A binder to a protein surface that mixes hydrocarbon side chains with acidic and polar groups must cover the former without stranding the latter away from water or a partner. That problem was posed here by TusB, a sulfurtransferase complex subunit from Aeromonadaceae, and the binder was a 114-residue nanobody. All structures were predicted, and every verdict on binding came from computation on those models, not from experiment.

Target sequence: MLHIVQDSPFSHLTLDQALSYLGEQDQLLLMGDAVIAASTANGNDALTRLAGQQLLYVSLPDLEARGLKAQCGQAVDDAGLIALVAKQGSPLTW

Starting nanobody: QVQLQESGGGLVQAGGSLRLSCAASGSIGSNIFVGWYRQAPGKQREFVAISRSSATNYAGSVKGRFTISRDNAKNTVYLQMNSLEPEDTAVYYCNVLLGGRWYWGQGTQVTVSA

Backbone model:
Amino acid sequence: MLHIVQDSPFSHLTLDQALSYLGEQDQLLLMGDAVIAASTANGNDALTRLAGQQLLYVSLPDLEARGLKAQCGQAVDDAGLIALVAKQGSPLTW
Amino acid sequence: QVQLQESGGGLVQAGGSLRLSCAASGSIGSNIFVGWYRQAPGKQREFVAISRSSATNYAGSVKGRFTISRDNAKNTVYLQMNSLEPEDTAVYYCNVLLGGRWYWGQGTQVTVSA
Repeated sequence: MLHIVQDSPFSHLTLDQALSYLGEQDQLLLMGDAVIAASTANGNDALTRLAGQQLLYVSLPDLEARGLKAQCGQAVDDAGLIALVAKQGSPLTW
Repeated sequence: QVQLQESGGGLVQAGGSLRLSCAASGSIGSNIFVGWYRQAPGKQREFVAISRSSATNYAGSVKGRFTISRDNAKNTVYLQMNSLEPEDTAVYYCNVLLGGRWYWGQGTQVTVSA
């Protein structure tokens, strides 16, 4: 299952909530302000674990719009974003 | 908040064409996901088409026959359906991802007779 989070981790709890509901093979896509969570060097331990399992994706357009680079996870362009969403059919958004 | 209203459905013979429209009550920019899904009676809702910016993707069963497009000046998403088959019979829903939320329309019925 694909989970999508767009809210900033510094002003909202939606990322923490999504992380608590992830199944063992669920994928997480960070978009919008949520990409900030993947751009910090000492980021969330759960995000680092997901990235190591190749289950974390980060919106490249949203990183570039904010002048950020992903420190963990796989940055994906528009083609990758729509492929992830299409593959899941009805992703969960937080 | 955005409201979506689909239209353009109806009864058509196999081999025919329809164009579905999805009018949005608010601005839909090129950087948001827009999509079409469908649900036949007794089946789960299935993916049909999706677009963001200039990228598009389609379910294998409709690729080459259906085309998603949008007119941002009219805040409208379209689905051009050609070479329709009875298996395309379903309620068609548009959706958008805006402000971190998925918004769905009420659906429009497409019925393809043999």

Residues are numbered sequentially along each chain, not by an antibody scheme, and all mutations were in the nanobody, whose binding loops are CDR1 to CDR3. The starting design, which could not be placed reliably on TusB, was the initial running best.

## Variant 1: positions 52 and 53

Mutating arginine 52 to threonine and serine 53 to arginine gave weaker predicted binding than the start. The pair shifted a positive charge one step along CDR2. Neither design docked convincingly, so no contacts could explain the difference.

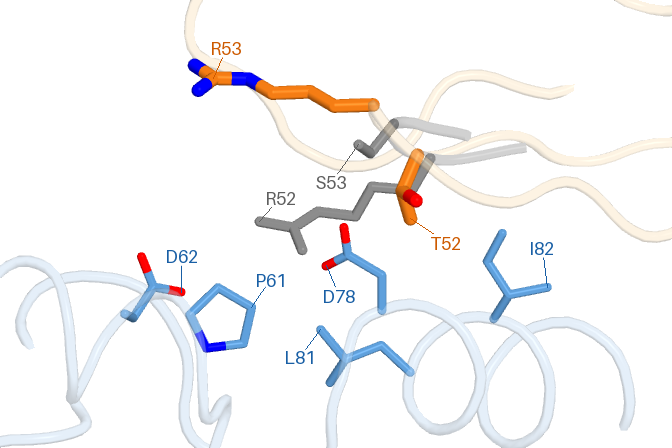
Arginine 52 to threonine and serine 53 to arginine near TusB Asp78, Leu81 and Ile82, with old side chains gray, new ones orange and target residues blue. The close-ups each come from a single predicted structure, whose polar contacts are dashed; the text follows the consensus of the predictions, so the two can differ.

## Variant 2: positions 33, 51 and 100

Phenylalanine 33 to tyrosine, serine 51 to glycine and glycine 100 to leucine together came out behind in the prediction. They added a hydroxyl in CDR1, flexibility in CDR2 and hydrophobic bulk in CDR3. The placement remained uncertain, and the start was kept.

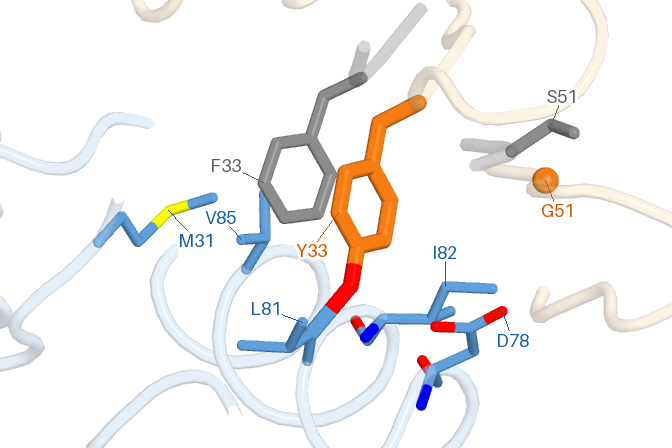
Phenylalanine 33 to tyrosine and serine 51 to glycine near TusB Met31, Leu81, Ile82 and Val85.

## Variant 3: positions 57, 100 and 102

With asparagine 57 to aspartate, glycine 100 to lysine and tryptophan 102 to phenylalanine, predicted binding was far stronger. A defined complex appeared, and this variant became the running best.

In CDR3, Lys100 formed a salt bridge with TusB Asp7, hydrogen-bonded through its backbone to TusB Thr93, and both rested against TusB Trp94 and bonded to its backbone. The nanobody's Phe102 lay on the target's Val85, Pro91 and Thr93, while Asp57 in CDR2 met the target's Ile82. A complementary charge and a more compact aromatic ring plausibly helped, though their shares could not be separated.

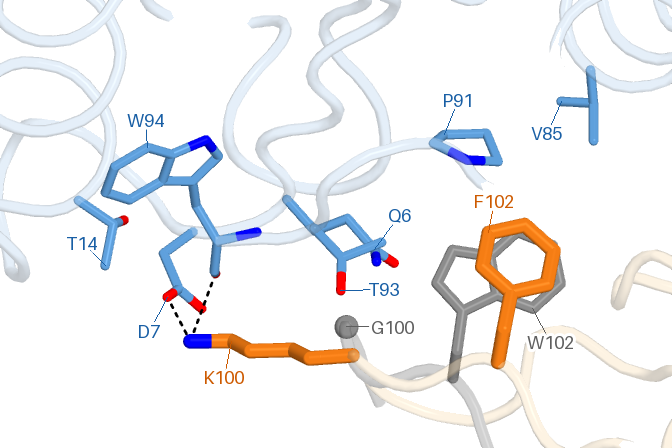
Glycine 100 to lysine and tryptophan 102 to phenylalanine with TusB Asp7, Val85, Pro91, Thr93 and Trp94.

## Variant 4: positions 53 and 97

Serine 53 to glutamate and leucine 97 to glutamate were predicted to stabilize the complex, and both were carried forward. In CDR2, Ser53 had only grazed TusB Asp78, whereas the longer Glu53 lay against it, despite their like charges. In CDR3, Leu97 had made marginal contact with TusB Ile4 and Thr93, and Glu97 instead hydrogen-bonded to TusB Gln6, a suitable amide partner for a carboxylate.

The loop also adjusted: Lys100 gave up its packing on the target's Trp94 for Gln6, and the nanobody's Gly99 lost a backbone hydrogen bond to that glutamine.

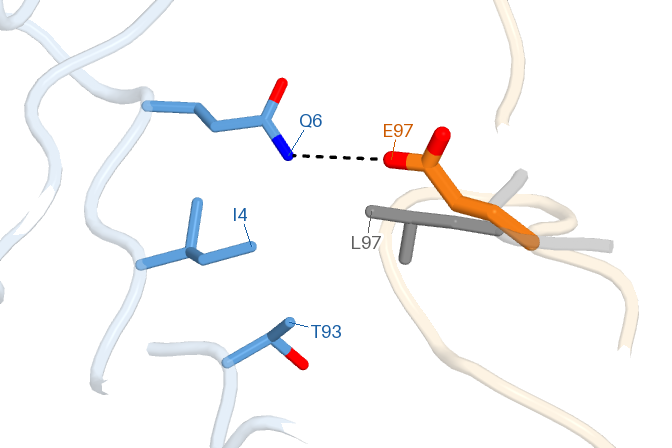
Leucine 97 to glutamate with TusB Ile4, Gln6 and Thr93.

## Variant 5: positions 53 and 97

Glutamate 53 to tyrosine with glutamate 97 to serine fell far behind the running best in the prediction. Neither new residue held a persistent contact, so the packing on TusB Asp78 and the hydrogen bond to TusB Gln6 disappeared. The nanobody's Lys100 also left Gln6. Serine was probably too short to reach, and the ring may have fitted poorly where a flexible chain had lain.

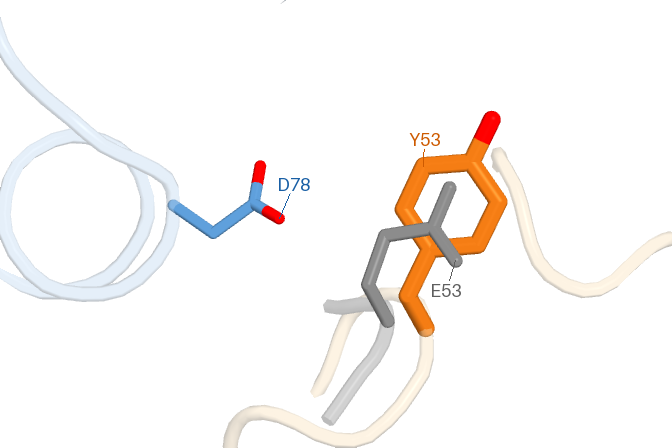
Glutamate 53 to tyrosine beside TusB Asp78.

## Variant 6: positions 55 and 100

Predicted binding was much weaker after alanine 55 to tyrosine and lysine 100 to glutamine, and the nanobody docked differently. Ala55 in CDR2 had sat against TusB Asp78, but Tyr55 found no lasting partner. Lys100 had engaged TusB Gln6, Asp7 and Thr93, whereas Gln100 lay on TusB Gln54, Tyr57 and Gln74 and bonded to the target's Leu56 backbone. Loss of the salt bridge, added bulk at 55, or both may have dislodged the earlier arrangement.

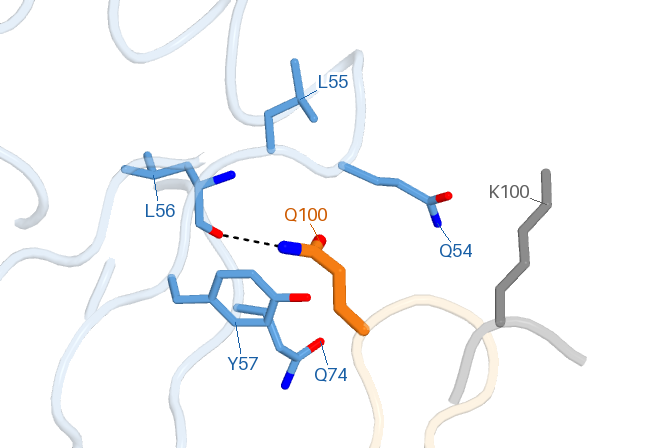
Lysine 100 to glutamine with TusB Gln54, Leu56, Tyr57 and Gln74, the old binder laid onto the new pose.

## Variant 7: positions 50, 97 and 102

Isoleucine 50 to threonine, glutamate 97 to glutamine and phenylalanine 102 to tryptophan were predicted to destabilize the complex severely. No reliable placement remained. In the running best, Ile50 in CDR2 covered TusB Ile82, Val85 and Ala86, Glu97 bonded to TusB Gln6, and Phe102 covered TusB Ile4, Val85, Pro91 and Thr93. Threonine offered less hydrocarbon to a nonpolar helix face, and tryptophan, also present in the unplaced starting design, may have been too large.

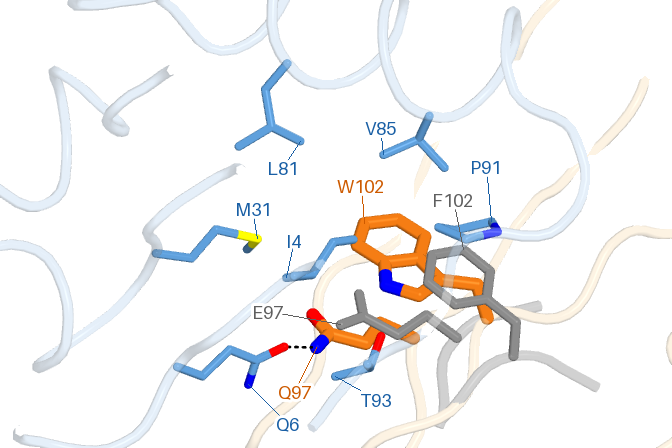
Phenylalanine 102 to tryptophan and glutamate 97 to glutamine with TusB Ile4, Gln6, Val85, Pro91 and Thr93.

## Variant 8: positions 29 and 32

Glycine 29 to glutamate and isoleucine 32 to asparagine came out ahead in the prediction, giving a new running best. Both made CDR1 more polar, but neither position held a consistent target contact before or after. The contacts therefore did not explain the gain, and an effect on loop shape was only a possibility.

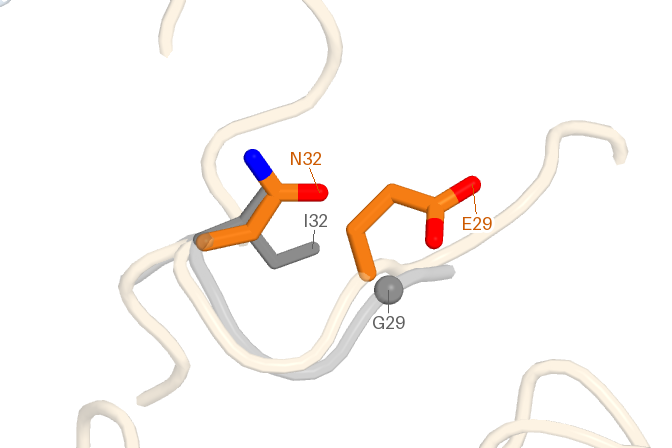
Glycine 29 to glutamate and isoleucine 32 to asparagine, with no target residue close enough to be drawn.

## Variant 9: positions 53 and 102

The combination of glutamate 53 to methionine and phenylalanine 102 to tyrosine weakened predicted binding sharply. Yet Met53 still lay on TusB Asp78, and Tyr102 kept the phenylalanine's contacts while adding TusB Ser90. The visible loss was between the nanobody's Arg52 and TusB Leu81. These small shifts hardly accounted for the result, although burying a hydroxyl without a partner could have been costly.

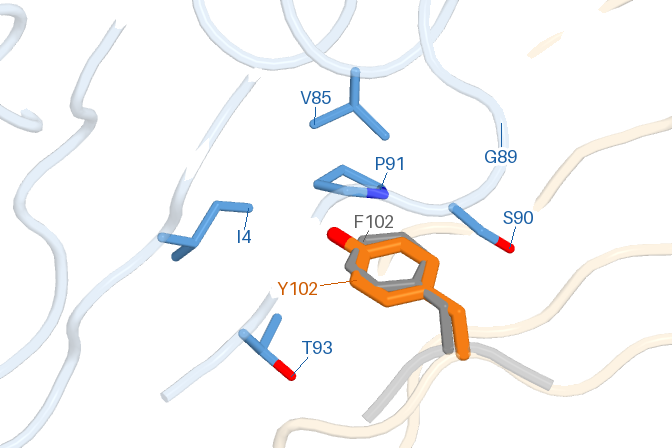
Phenylalanine 102 to tyrosine with TusB Ile4, Val85, Ser90, Pro91 and Thr93.

## Variant 10: positions 50, 52 and 55

Isoleucine 50 to histidine, arginine 52 to glycine and alanine 55 to tyrosine left the design far behind in the prediction. It no longer docked with confidence. The mutations put a polar ring where Ile50 had covered the target's helix, removed the salt bridge from Arg52 to TusB Asp78 and its packing on TusB Leu81, and enlarged the residue beside Asp78. Any of these could have undermined CDR2's fit.

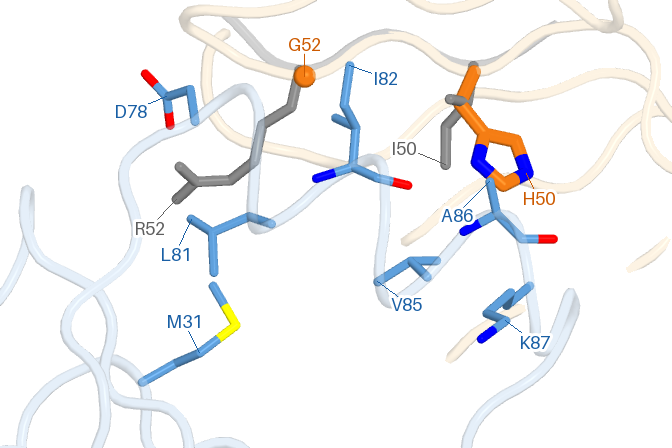
Isoleucine 50 to histidine and arginine 52 to glycine near TusB Asp78, Leu81, Ile82, Val85 and Ala86, the variant laid onto the earlier design's pose.

## Variant 11: positions 50, 57 and 102

Predicted binding was far weaker with isoleucine 50 to valine, aspartate 57 to leucine and phenylalanine 102 to tyrosine. The shorter Val50 kept TusB Ala86 but lost Ile82 and Val85, and Tyr102 lost TusB Ile4 and Thr93. Leu57 settled on TusB Ile82 and Ala83, where Asp57 had by then only brushed Ile82. That gain evidently did not compensate, and the nanobody's Arg52 and Glu53 also lost their packing on TusB Leu81 and Asp78, respectively.

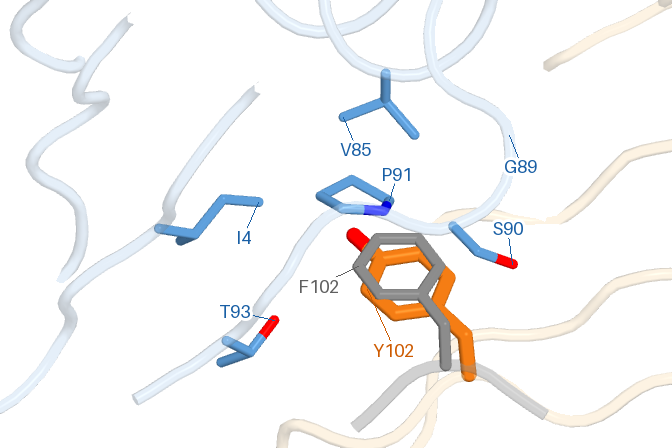
Phenylalanine 102 to tyrosine with TusB Ile4, Val85, Pro91 and Thr93.

## Variant 12: positions 53 and 100

Reverting glutamate 53 to serine and lysine 100 to glycine was predicted to destabilize the complex greatly. Ser53 scarcely reached TusB Asp78. Gly100 kept the backbone hydrogen bond to TusB Thr93, which needs no side chain, but lost the salt bridge to TusB Asp7 and the packing on Gln6. The side chains thus appeared to supply something the backbone could not.

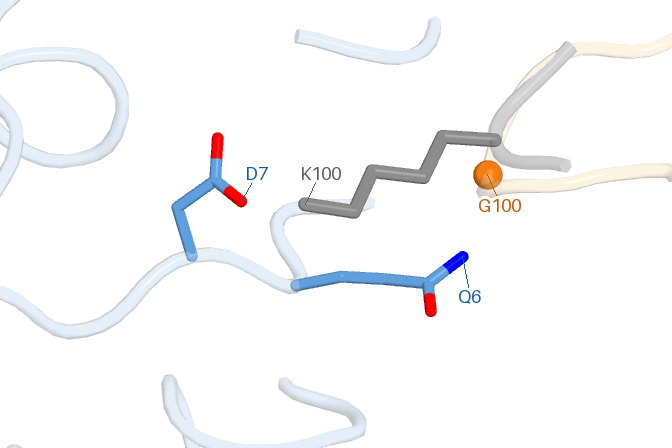
Lysine 100 to glycine with TusB Gln6 and Asp7.

## Variant 13: positions 33 and 102

Phenylalanine 33 to leucine and phenylalanine 102 to leucine came out far behind in the prediction. The model gave no dependable complex. Phe33 in CDR1 had spanned TusB Met31, Leu81, Ile82 and Val85, sharing Val85 with Phe102. Since leucine is also hydrophobic, the loss suggested that at least one position needed the breadth and flatness of a ring.

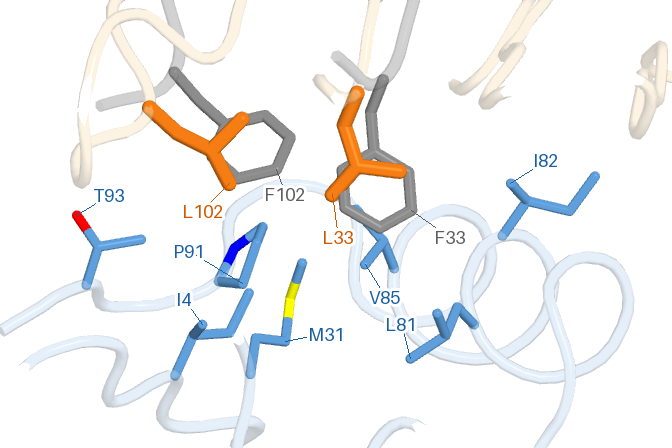
Phenylalanines 33 and 102 to leucine with TusB Ile4, Met31, Leu81, Ile82, Val85 and Pro91.

## Variant 14: positions 29, 53 and 100

Glutamate 29 to glycine, glutamate 53 to serine and lysine 100 to glycine made predicted binding much weaker. Positions 53 and 100 lost the same contacts as in variant 12, and the framework's Trp104 lost its hydrogen bond to TusB Ser90. Position 29 stayed clear of the target. Because the other two mutations had already produced a large drop, this variant said little about Glu29.

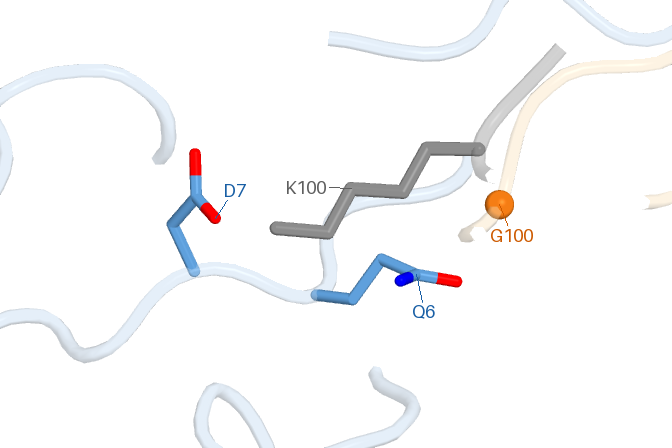
Lysine 100 to glycine beside TusB Gln6 and Asp7.

## Variant 15: positions 51 and 52

A large fall in predicted binding followed serine 51 to tryptophan and arginine 52 to asparagine. The nanobody could not be placed reliably. Ser51 had only skimmed TusB Ile82, and an indole there may have crowded CDR2. Asparagine lacked both the charge that paired Arg52 with TusB Asp78 and the long chain that lay on TusB Leu81.

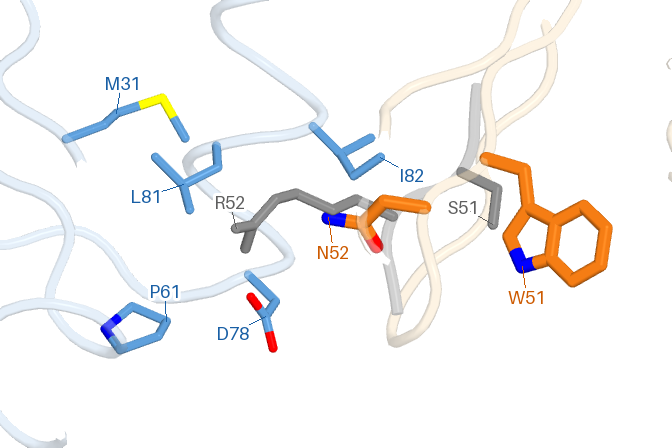
Arginine 52 to asparagine and serine 51 to tryptophan near TusB Asp78, Leu81 and Ile82.

## Variant 16: positions 100 and 102

Lysine 100 to arginine and phenylalanine 102 to arginine were predicted to destabilize the complex substantially. Arg100 preserved the salt bridge to TusB Asp7 and bonded to the target's Trp94 backbone, but lost Gln6 and Thr93. Arg102 retained only TusB Pro91, consistent with a charged group suiting that largely nonpolar patch poorly. Elsewhere, the nanobody's Asp57 moved onto TusB Ile82, while its Arg52 and Trp104 lost their packing on TusB Leu81 and Ser90, respectively.

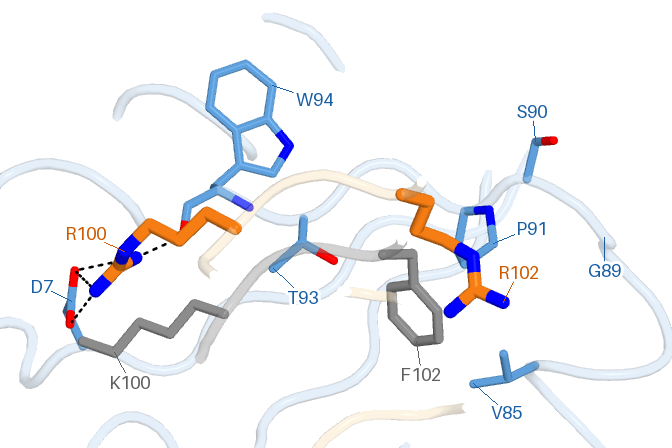
Phenylalanine 102 to arginine and lysine 100 to arginine with TusB Asp7, Val85, Pro91, Thr93 and Trp94.

## The resulting design

Variant 8 was the best overall, with far stronger predicted binding than the start and a moderately confident interface. It combined the mutations of variants 3, 4 and 8.

Final nanobody: QVQLQESGGGLVQAGGSLRLSCAASGSIESNNFVGWYRQAPGKQREFVAISRESATDYAGSVKGRFTISRDNAKNTVYLQMNSLEPEDTAVYYCNVELGKRFYWGQGTQVTVSA

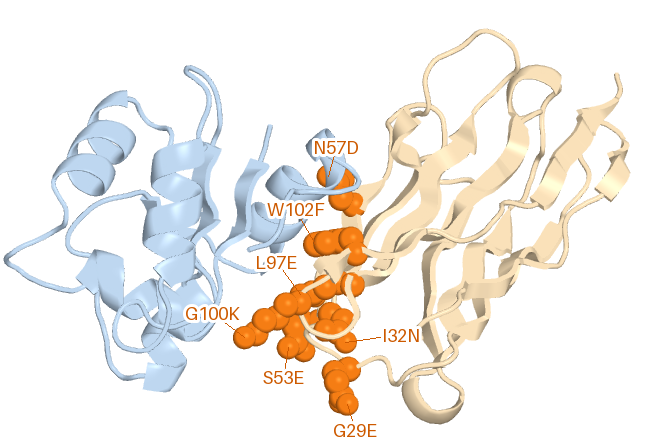
The whole final complex, with TusB pale blue, the nanobody pale orange and side chains that differ from the start as orange spheres.

## What the predictions favored at this site

The predictions favored a hydrophobic core centered on TusB Val85, with the nanobody's Phe33 and Ile50 covering that helix and Phe102 extending to TusB Ile4, Pro91 and Thr93. Long basic side chains flanked it, Arg52 pairing with TusB Asp78 and Lys100 with TusB Asp7. The nanobody's Glu53 and small Ala55 also lay against Asp78. Glutamate was favored at 97, although its bond to TusB Gln6 was not among the final model's steady contacts. The framework completed the interface, with Tyr37 bonding to the backbone of TusB Ala86, Phe47 resting on that residue, and Trp104 bonding to TusB Ser90.

Because mutations always came in groups, preferences at single positions remained inferences. The predictions disfavored variants with smaller or more polar residues at 33 or 50, bulky rings at 51, 53 or 55, or no positive charge at 52 or 100. They also disfavored every variant that replaced Phe102, whether with tryptophan, tyrosine, leucine or arginine.